Interviewer: What surface does this minibinder cover on its target, a cystatin domain-containing protein from Rhododendron?

The target sequence is: MQGFDVGDIPGYVFVPVRPFVLYCRESLERIEGYAKFALDDYNKRNNTTYQIVKALKANVDVRTYYITFQVKDMAGSGSGSPTLNFQAKVETFQGQETVLFVAPEP

The starting binder is: DLPSPRVERLIKLYIRKQFAAHPAYRNKLIEMIGGDENDLVLYMEGLMTPKQLEEAAKKGEAMQ

Computed backbone of the complex, before any changes:
């Protein structure tokens, strides 16, 4: 990374598939927004009622995000519905999101 | 534990100042990620470790 003398702006921004750290509130909120967008797509396609609980981790490859997140099923169960993990691959471009993949984690 | 809103603003201040010194590079990265400068700032925050983010906050505070 030419011209930068800061260890805080990584030169590895061009290295594919990097951890996207969910330390800051806005970073977490953005990732959870992408996960919810993907989950809404899954729910429509599969006639399910999953709701996001929280993002667990993310990786990024330029503008494609690989997100692991926890959900719970809101269908008819009482309190204490079990949780499970989902994985989603979401590409962003100029304020538009595309769900490339979304499914329960194997 | 998540940083306070004040700490997050300091981190962003630092990142913006660094890109202000390198506008051609900033603009290239914005093009690559397909967003605007705010998107780039959040993108860079996600690529920094918690330790790097703590150091950025200290540097941002020194810039006020």
């Amino acid at each position: 990374m030419q011209g930068f003398d800061v260890g805080d702006i990584p030169g590895y921004v061009f290295v594919p598939v990097r951890p996207f750290v969910l330390y800051c509130r806005e970073s977490l909120e953005r990732i959870e927004g992408y996960a919810k967008f993907a989950l809404d797509d899954y729910n429509k396609r599969n006639n399910t009622t999953y709701q996001i609980v929280k993002a667990l981790k993310a990786n990024v490859d330029v503008r494609t995000y690989y997100i692991t997140f926890q959900v719970k099923d809101m269908a008819g169960s009482g309190s204490g519905s079990p949780t499970l993990n989902f994985q989603a691959k979401v590409e962003t471009f100029q304020g538009q999101e595309t769900v490339l993949f979304v499914a329960p984690e194997p | 534990d998540l940083p306070s809103p004040r700490v997050e603003r300091l981190i962003k201040l630092y990142i913006r100042k660094q890109f202000a010194a390198h506008p051609a590079y900033r603009n290239k990265l914005i093009e690559m990620i397909g967003g605007d400068e705010n998107d780039l700032v959040l993108y860079m925050e996600g690529l920094m470790t918690p330790k790097q983010l703590e150091e950025a906050a200290k540097k941002g505070e020194a810039m006020q």

Designer: It covers a largely hydrophobic stretch near the target's N-terminus, the charged start of the following helix, and neighboring strands and loops. All structures and binding changes here come from computation, not measurement.

Interviewer: I only have budget for variants that improve binding. Does the binder mutation p.Glu8Ser qualify?

Designer: It doesn't; predicted binding goes down. Glu8, in the binder's first helix, lies against target Cys24 and Arg25 and hydrogen-bonds to the Arg25 backbone. Serine only grazes target Glu26. Although binder Tyr25 gains a hydrogen bond to the target's Gly11 backbone, the lost reach probably costs more than removing a negative charge beside Glu26 saves.

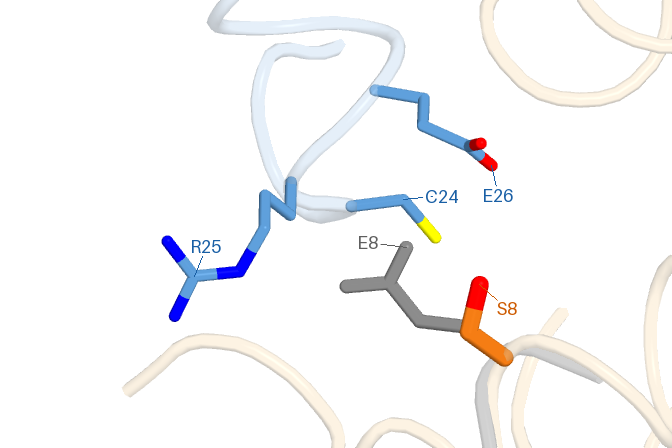
The p.Glu8Ser site, with the old side chain gray, the new one orange, and target Cys24, Arg25 and Glu26 blue. These views use one predicted model apiece and draw its polar contacts as dashes; only those that persist from model to model count as bonds in the text.

Interviewer: Describe the change in predicted affinity from p.Gly46Ser with p.Glu54Tyr.

Designer: Predicted affinity falls sharply, and no reliable bound arrangement emerges. Gly46, in the binder's third helix, makes a backbone hydrogen bond with target Val21, while binder Glu54 only brushes target Tyr23. Such a close backbone approach may leave no room for a side chain, but neither mutation is isolated.

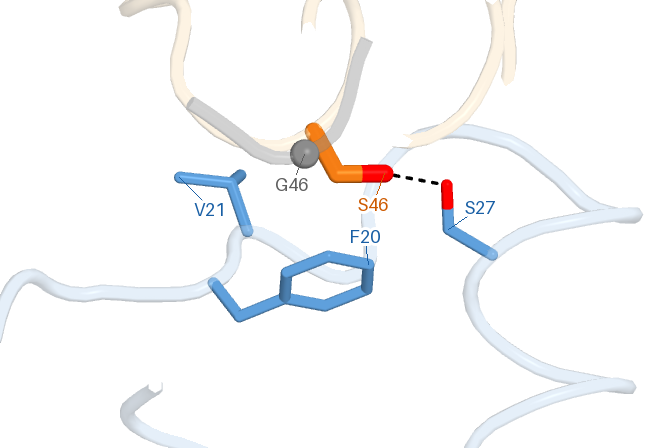
The p.Gly46Ser site beside target Phe20, Val21 and Ser27.

Interviewer: Suppose p.Glu8Ile, p.Ile15Lys, p.Tyr25Ile and p.Glu45Gln were present. Would this become a poorer binder?

Designer: Yes, a far poorer one is predicted. In the starting binder, Glu8 and Glu45 meet target Cys24, Tyr25 rests on target Phe14, and Ile15 has no lasting contact. The variant cannot be placed confidently, so which of these changes matters is unclear.

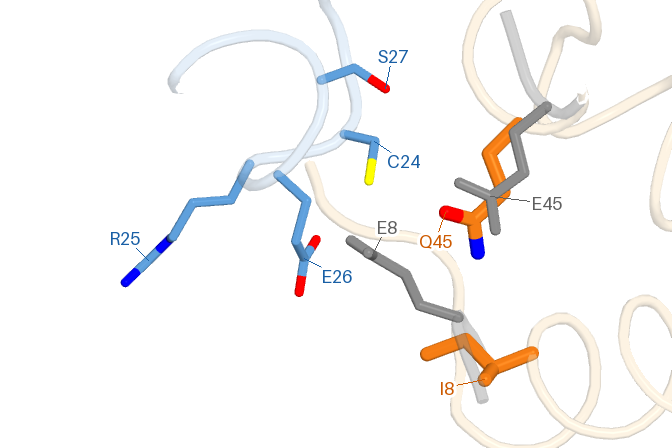
The p.Glu45Gln and p.Glu8Ile sites with target Cys24, Arg25, Glu26 and Ser27.

Interviewer: Is the variant with p.Pro3Leu, p.Met32Lys and p.Ala56Val a downgrade from the best design so far?

Designer: No, it is predicted to be essentially a lateral move, and it isn't kept. Binder Leu3 gains a backbone hydrogen bond with target Tyr23 but gives up proline's contact with Cys24. Binder Lys32 keeps its backbone bond to target Arg63 while losing Phe14, and binder Val56 reaches target Asp8. The gains and losses may cancel.

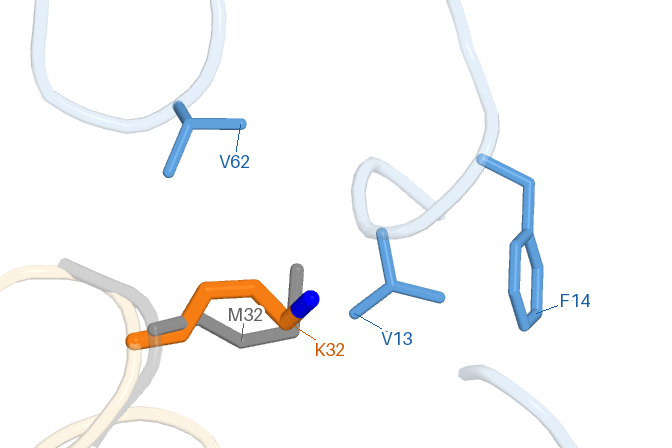
The p.Met32Lys site near target Val13, Phe14 and Val62.

Interviewer: Is binding lost with p.Phe19Tyr, p.Ile33Asn, p.Glu45Asp and p.Lys59Arg?

Designer: Yes, computed binding declines steeply, leaving no trustworthy complex. Beforehand, binder Phe19 sits against target Phe4 and Ile9, and binder Glu45 against target Cys24; the other two positions contribute little contact. Adding a hydroxyl at a greasy patch or shortening the acid could hurt, but their effects can't be separated.

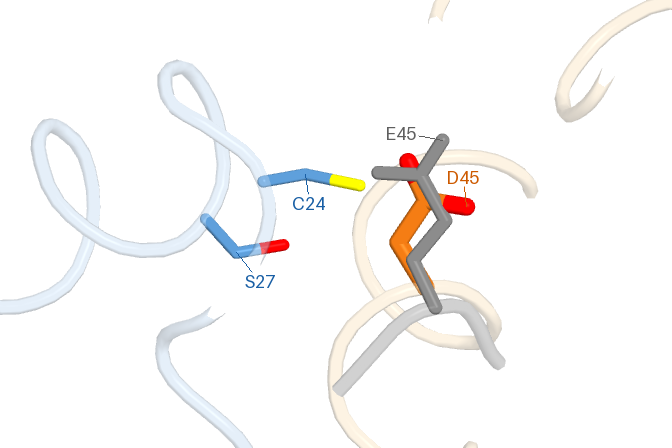
The p.Glu45Asp site with target Cys24 and Ser27.

Interviewer: Would p.Ile15Leu, p.Phe19Arg, p.Leu29Val and p.Lys59Gln hurt the binder's grip?

Designer: Yes, they are expected to weaken it greatly, and the binder's placement becomes uncertain. Arginine puts a charge where binder Phe19 meets the target's nonpolar Phe4 and Ile9. Valine shortens Leu29, which reaches from the binder's second helix to target Val13 and Phe14. Either could spoil hydrophobic packing.

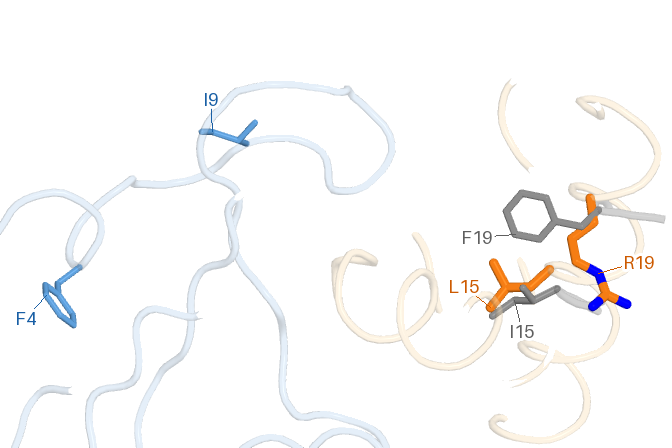
The p.Phe19Arg and p.Ile15Leu sites with target Phe4 and Ile9.

Interviewer: Does p.Gly46Ile with p.Leu47Asn earn a place in my budget?

Designer: It doesn't; predicted binding drops far, with no dependable structure. Isoleucine adds bulk where binder Gly46 bonds to the target's Val21 backbone, and asparagine replaces a leucine lying against target Val13 and Arg18. Crowding would fit both glycine replacements, though each comes with another mutation.

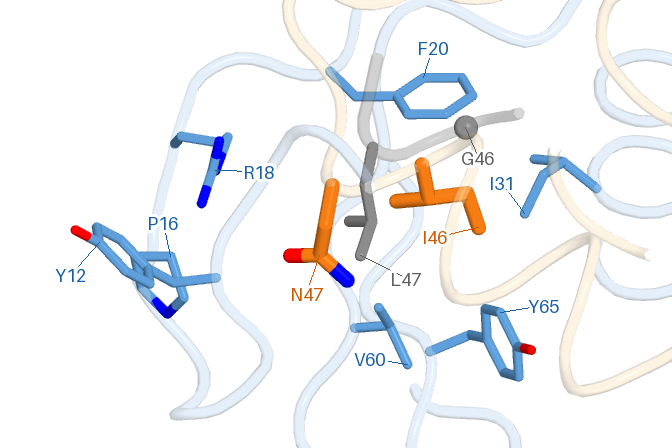
The p.Gly46Ile and p.Leu47Asn sites amid target residues including Tyr12, Arg18, Phe20 and Tyr65.

Interviewer: How does predicted affinity respond to p.Tyr14Arg, p.Gln18Arg, p.Phe19Glu and p.Leu53Phe?

Designer: Predicted affinity falls heavily, and no clear binding mode remains. The binder's first helix acquires charges, including one at its contact with target Phe4 and Ile9. In its fourth helix, a ring replaces the leucine touching target Tyr23 and Cys24. Misplaced charge and excess bulk are both plausible causes.

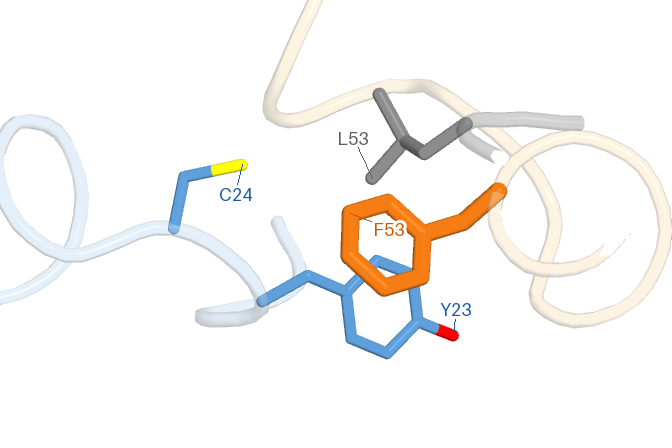
The p.Leu53Phe site beside target Tyr23 and Cys24.

Interviewer: Suppose it carried p.Tyr14Phe and p.Leu29Tyr. Would it be a poorer binder?

Designer: Yes, a poorer one, as modelled. Binder Tyr29 retains leucine's contact with target Phe14, but target Val13 loses its packing against binder positions 29, 44 and 47. The binder's own Phe14 merely skims target Ile9. New contacts elsewhere, including a hydrogen bond from binder Glu45 to target Ser27, apparently don't compensate.

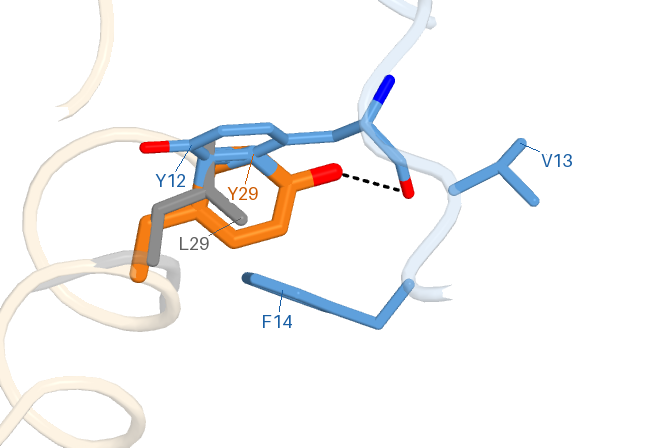
The p.Leu29Tyr site with target Tyr12, Val13 and Phe14.

Interviewer: Should p.Leu42Lys be considered a downgrade?

Designer: Yes, a large predicted downgrade. Leu42, in the binder's third helix, nestles against target Glu26 and Arg30. Lysine hardly engages either, and the salt bridge from binder Asp39 to target Arg30 disappears. Those charged target residues have hydrocarbon stems, which probably suit a nonpolar neighbor, while lysine may repel the arginine.

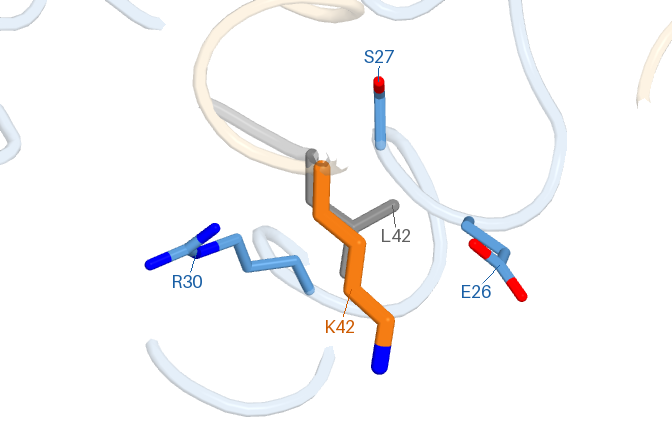
The p.Leu42Lys site with target Glu26, Ser27 and Arg30.

Interviewer: Is binding lost with p.Phe19His, p.Leu29His, p.Ile33Val and p.Leu53Phe?

Designer: Yes, predicted binding declines severely. The histidines bring polarity to positions facing target Phe4, Ile9, Val13 and Phe14, and phenylalanine again enlarges the binder residue beside target Tyr23. Packing may suffer in either region, but there is no convincing complex to inspect.

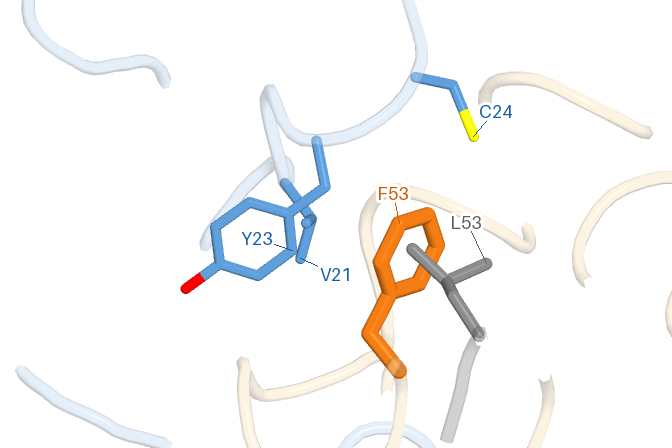
The p.Leu53Phe site near target Val21, Tyr23 and Cys24.

Interviewer: Would p.Pro3Val, p.Glu8Phe and p.Leu42Lys loosen its grip?

Designer: Yes, modelled binding weakens greatly, without a well-defined placement. The original residues cover target Tyr23 through Glu26, plus Arg30. Since p.Leu42Lys is very damaging alone, it could account for this step, which says little about the other two.

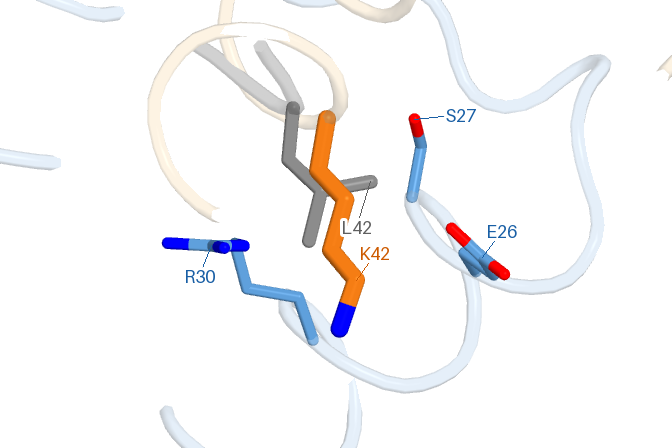
The p.Leu42Lys site beside target Glu26, Ser27 and Arg30.

Interviewer: Does p.Asp1Glu with p.Glu45Gln qualify for my budget?

Designer: It qualifies; predicted binding goes up, making this the best design so far. Binder Gln45 stays against target Cys24 and adds a hydrogen bond to Ser27, while binder residue 1 still only brushes target Tyr23. Binder Glu54 also bonds to that tyrosine, though some packing at target Val13 and Phe14 goes. A neutral amide may suit the neighborhood of target Glu26, but the credit belongs to the pair.

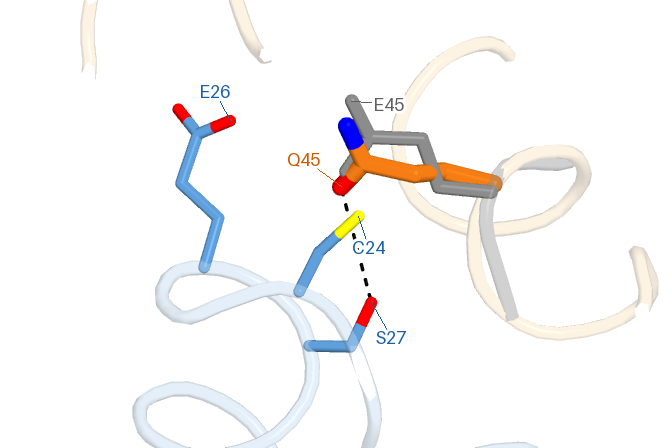
The p.Glu45Gln site with target Cys24, Glu26 and Ser27.

Interviewer: Describe the change in predicted affinity on adding p.Leu42Ile.

Designer: Predicted affinity rises, and the mutation is carried forward. Isoleucine meets target Glu26 and Arg30 just as leucine does. Its different branching may fit better, but the contacts don't explain the gain: the new hydrogen bonds from binder Gln45 and Glu54 actually vanish.

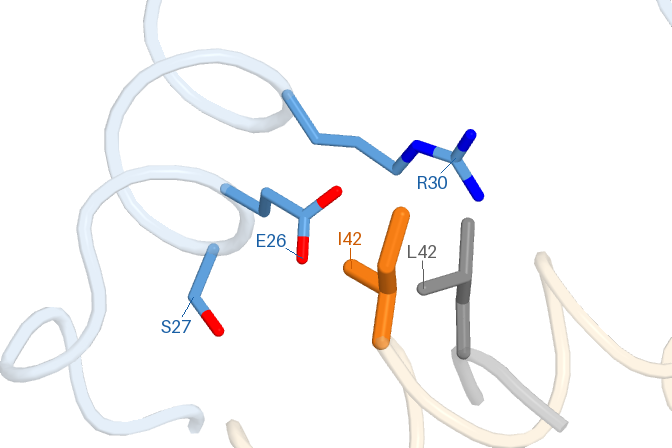
The p.Leu42Ile site with target Glu26, Ser27 and Arg30.

Interviewer: Suppose p.Glu8Asp, p.Ile33Trp, p.Ile42Ala and p.Thr49Ser were added. Would the binder be poorer?

Designer: Yes, far poorer in the prediction, with its position unresolved. Aspartate shortens the binder side chain reaching target Arg25, and alanine removes most of the one against target Glu26 and Arg30. Lost packing is plausible, although bulky tryptophan at a marginal contact could also interfere.

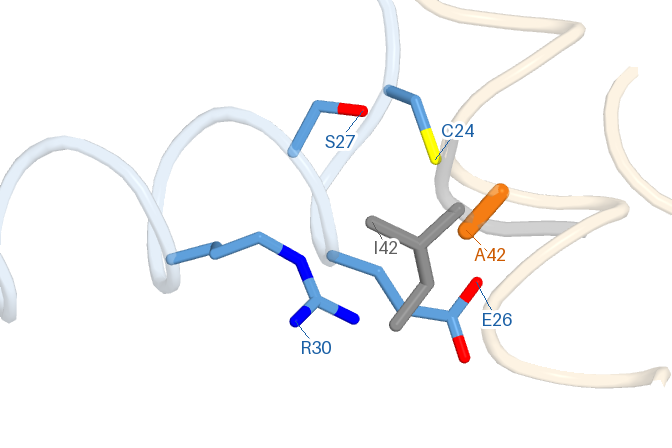
The p.Ile42Ala site with target Cys24, Glu26, Ser27 and Arg30.

Interviewer: Is p.Ile11Lys with p.Ile42Met a downgrade from the best design so far?

Designer: Yes, a large computed downgrade. Binder Lys11 packs against target Cys24, which isoleucine only grazes, and binder Met42 still meets target Glu26 and Arg30. The binder shifts, gaining contacts at target Ile9, Val13 and Phe14 while its Pro50 leaves target Val21. These contacts don't account for so large a drop.

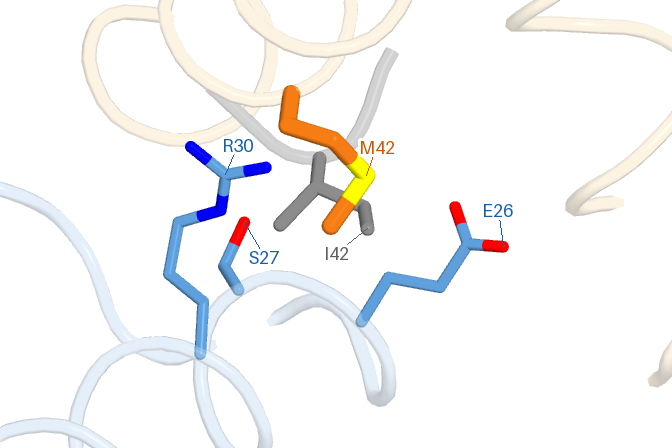
The p.Ile42Met site with target Glu26, Ser27 and Arg30.

Interviewer: Is binding lost with p.Pro3Val, p.Phe19Leu and p.Lys51Glu?

Designer: No, a gain is predicted, and all three are kept. Unlike proline, binder Val3 has a backbone NH, which may explain its new backbone hydrogen bond with target Tyr23. The binder shifts, settling its Glu1 and Leu2 against that tyrosine. Binder Leu19 loses phenylalanine's contact with target Phe4, and position 51 still has no steady partner. Leucine at position 3 makes the same bond in an earlier, neutral step, so that bond may not be the whole explanation.

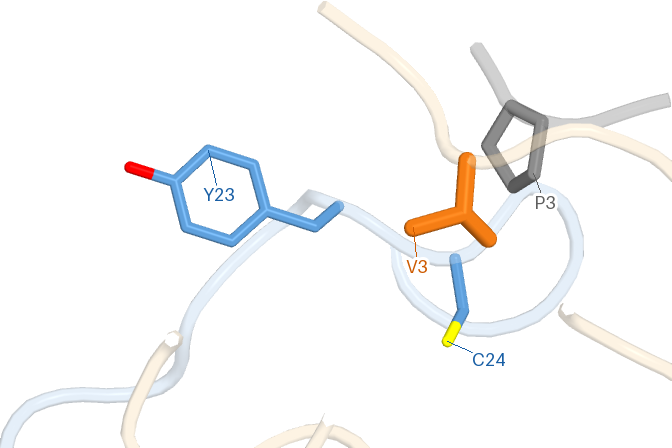
The p.Pro3Val site beside target Tyr23 and Cys24.

Interviewer: Would p.Val3Gln, p.Glu8Arg and p.Leu29Val hurt the binder's grip?

Designer: Yes, predicted binding weakens sharply. Binder Arg8 gains a salt bridge with target Glu26, but loses glutamate's hydrogen bonds to the target backbone and puts positive charge beside target Arg25. Binder Glu1 and Leu2 leave target Tyr23, and the shortened residue 29 leaves target Tyr12. Together, these changes seem to outweigh the salt bridge.

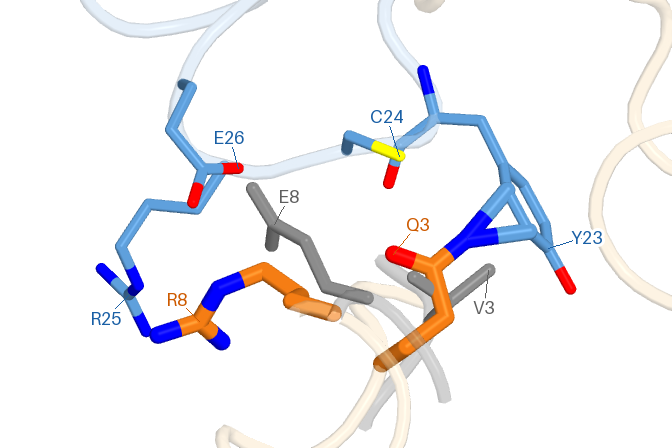
The p.Glu8Arg and p.Val3Gln sites with target Tyr23, Cys24, Arg25 and Glu26.

Interviewer: Does the variant with p.Leu2Val, p.Glu8Leu, p.Glu31Met and p.Leu47Thr deserve my budget?

Designer: It does; predicted binding goes up, and all four stay. Binder Leu8 gives up hydrogen bonds but lies against target Cys24 and Glu26 without charge repulsion. Binder Thr47 keeps leucine's contacts with target Arg18, hydrogen-bonds to Tyr12 and touches Phe20. Binder Val2 holds target Tyr23 and Arg25, while binder Met31 makes no stable contact. Positions 8 and 47 look the likeliest contributors, though neither is isolated.

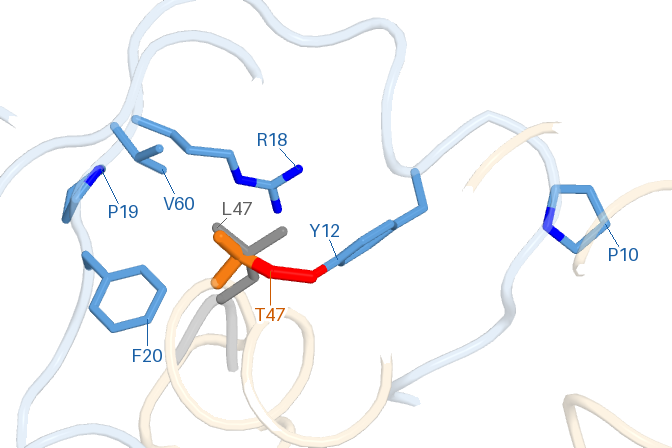
The p.Leu47Thr site amid target residues including Tyr12, Arg18 and Phe20.

Interviewer: Which design comes out best overall?

Designer: That one, with a confidently modelled interface and far better predicted binding than the start. It carries p.Asp1Glu, p.Leu2Val, p.Pro3Val, p.Glu8Leu, p.Phe19Leu, p.Glu31Met, p.Leu42Ile, p.Glu45Gln, p.Leu47Thr and p.Lys51Glu.

Its sequence is: EVVSPRVLRLIKLYIRKQLAAHPAYRNKLIMMIGGDENDLVIYMQGTMTPEQLEEAAKKGEAMQ

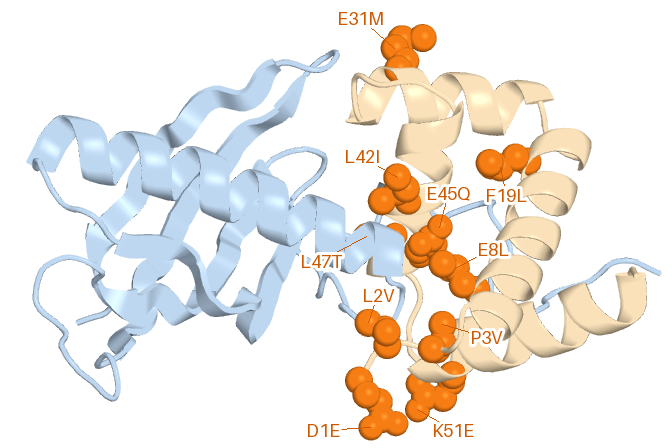
The final complex, with the target pale blue, the binder pale orange, and side chains that differ from the start as orange spheres.

Interviewer: What does this target want from a binder?

Designer: The predictions favor close, mostly nonpolar packing along target Tyr23 through Arg30. The clearest evidence is at binder position 42, where isoleucine beats leucine and lysine is very costly. Combined mutations also support valine at 3, leucine at 8, glutamine at 45, and threonine at 47 to bond with target Tyr12.

The favored design retains salt bridges from binder Lys12 and Asp39 to target Glu26 and Arg30, respectively. It also keeps binder Gly46 against the target's Val21 backbone and the ring of binder Tyr43 against target Val60 and Val62.

The predictions argue against shrinking binder position 8 to serine or putting positive charge at 42. Less certainly, because those steps mix mutations, they discourage a side chain at 46, polar or charged residues at 19, phenylalanine at 53, and replacing leucine at 29.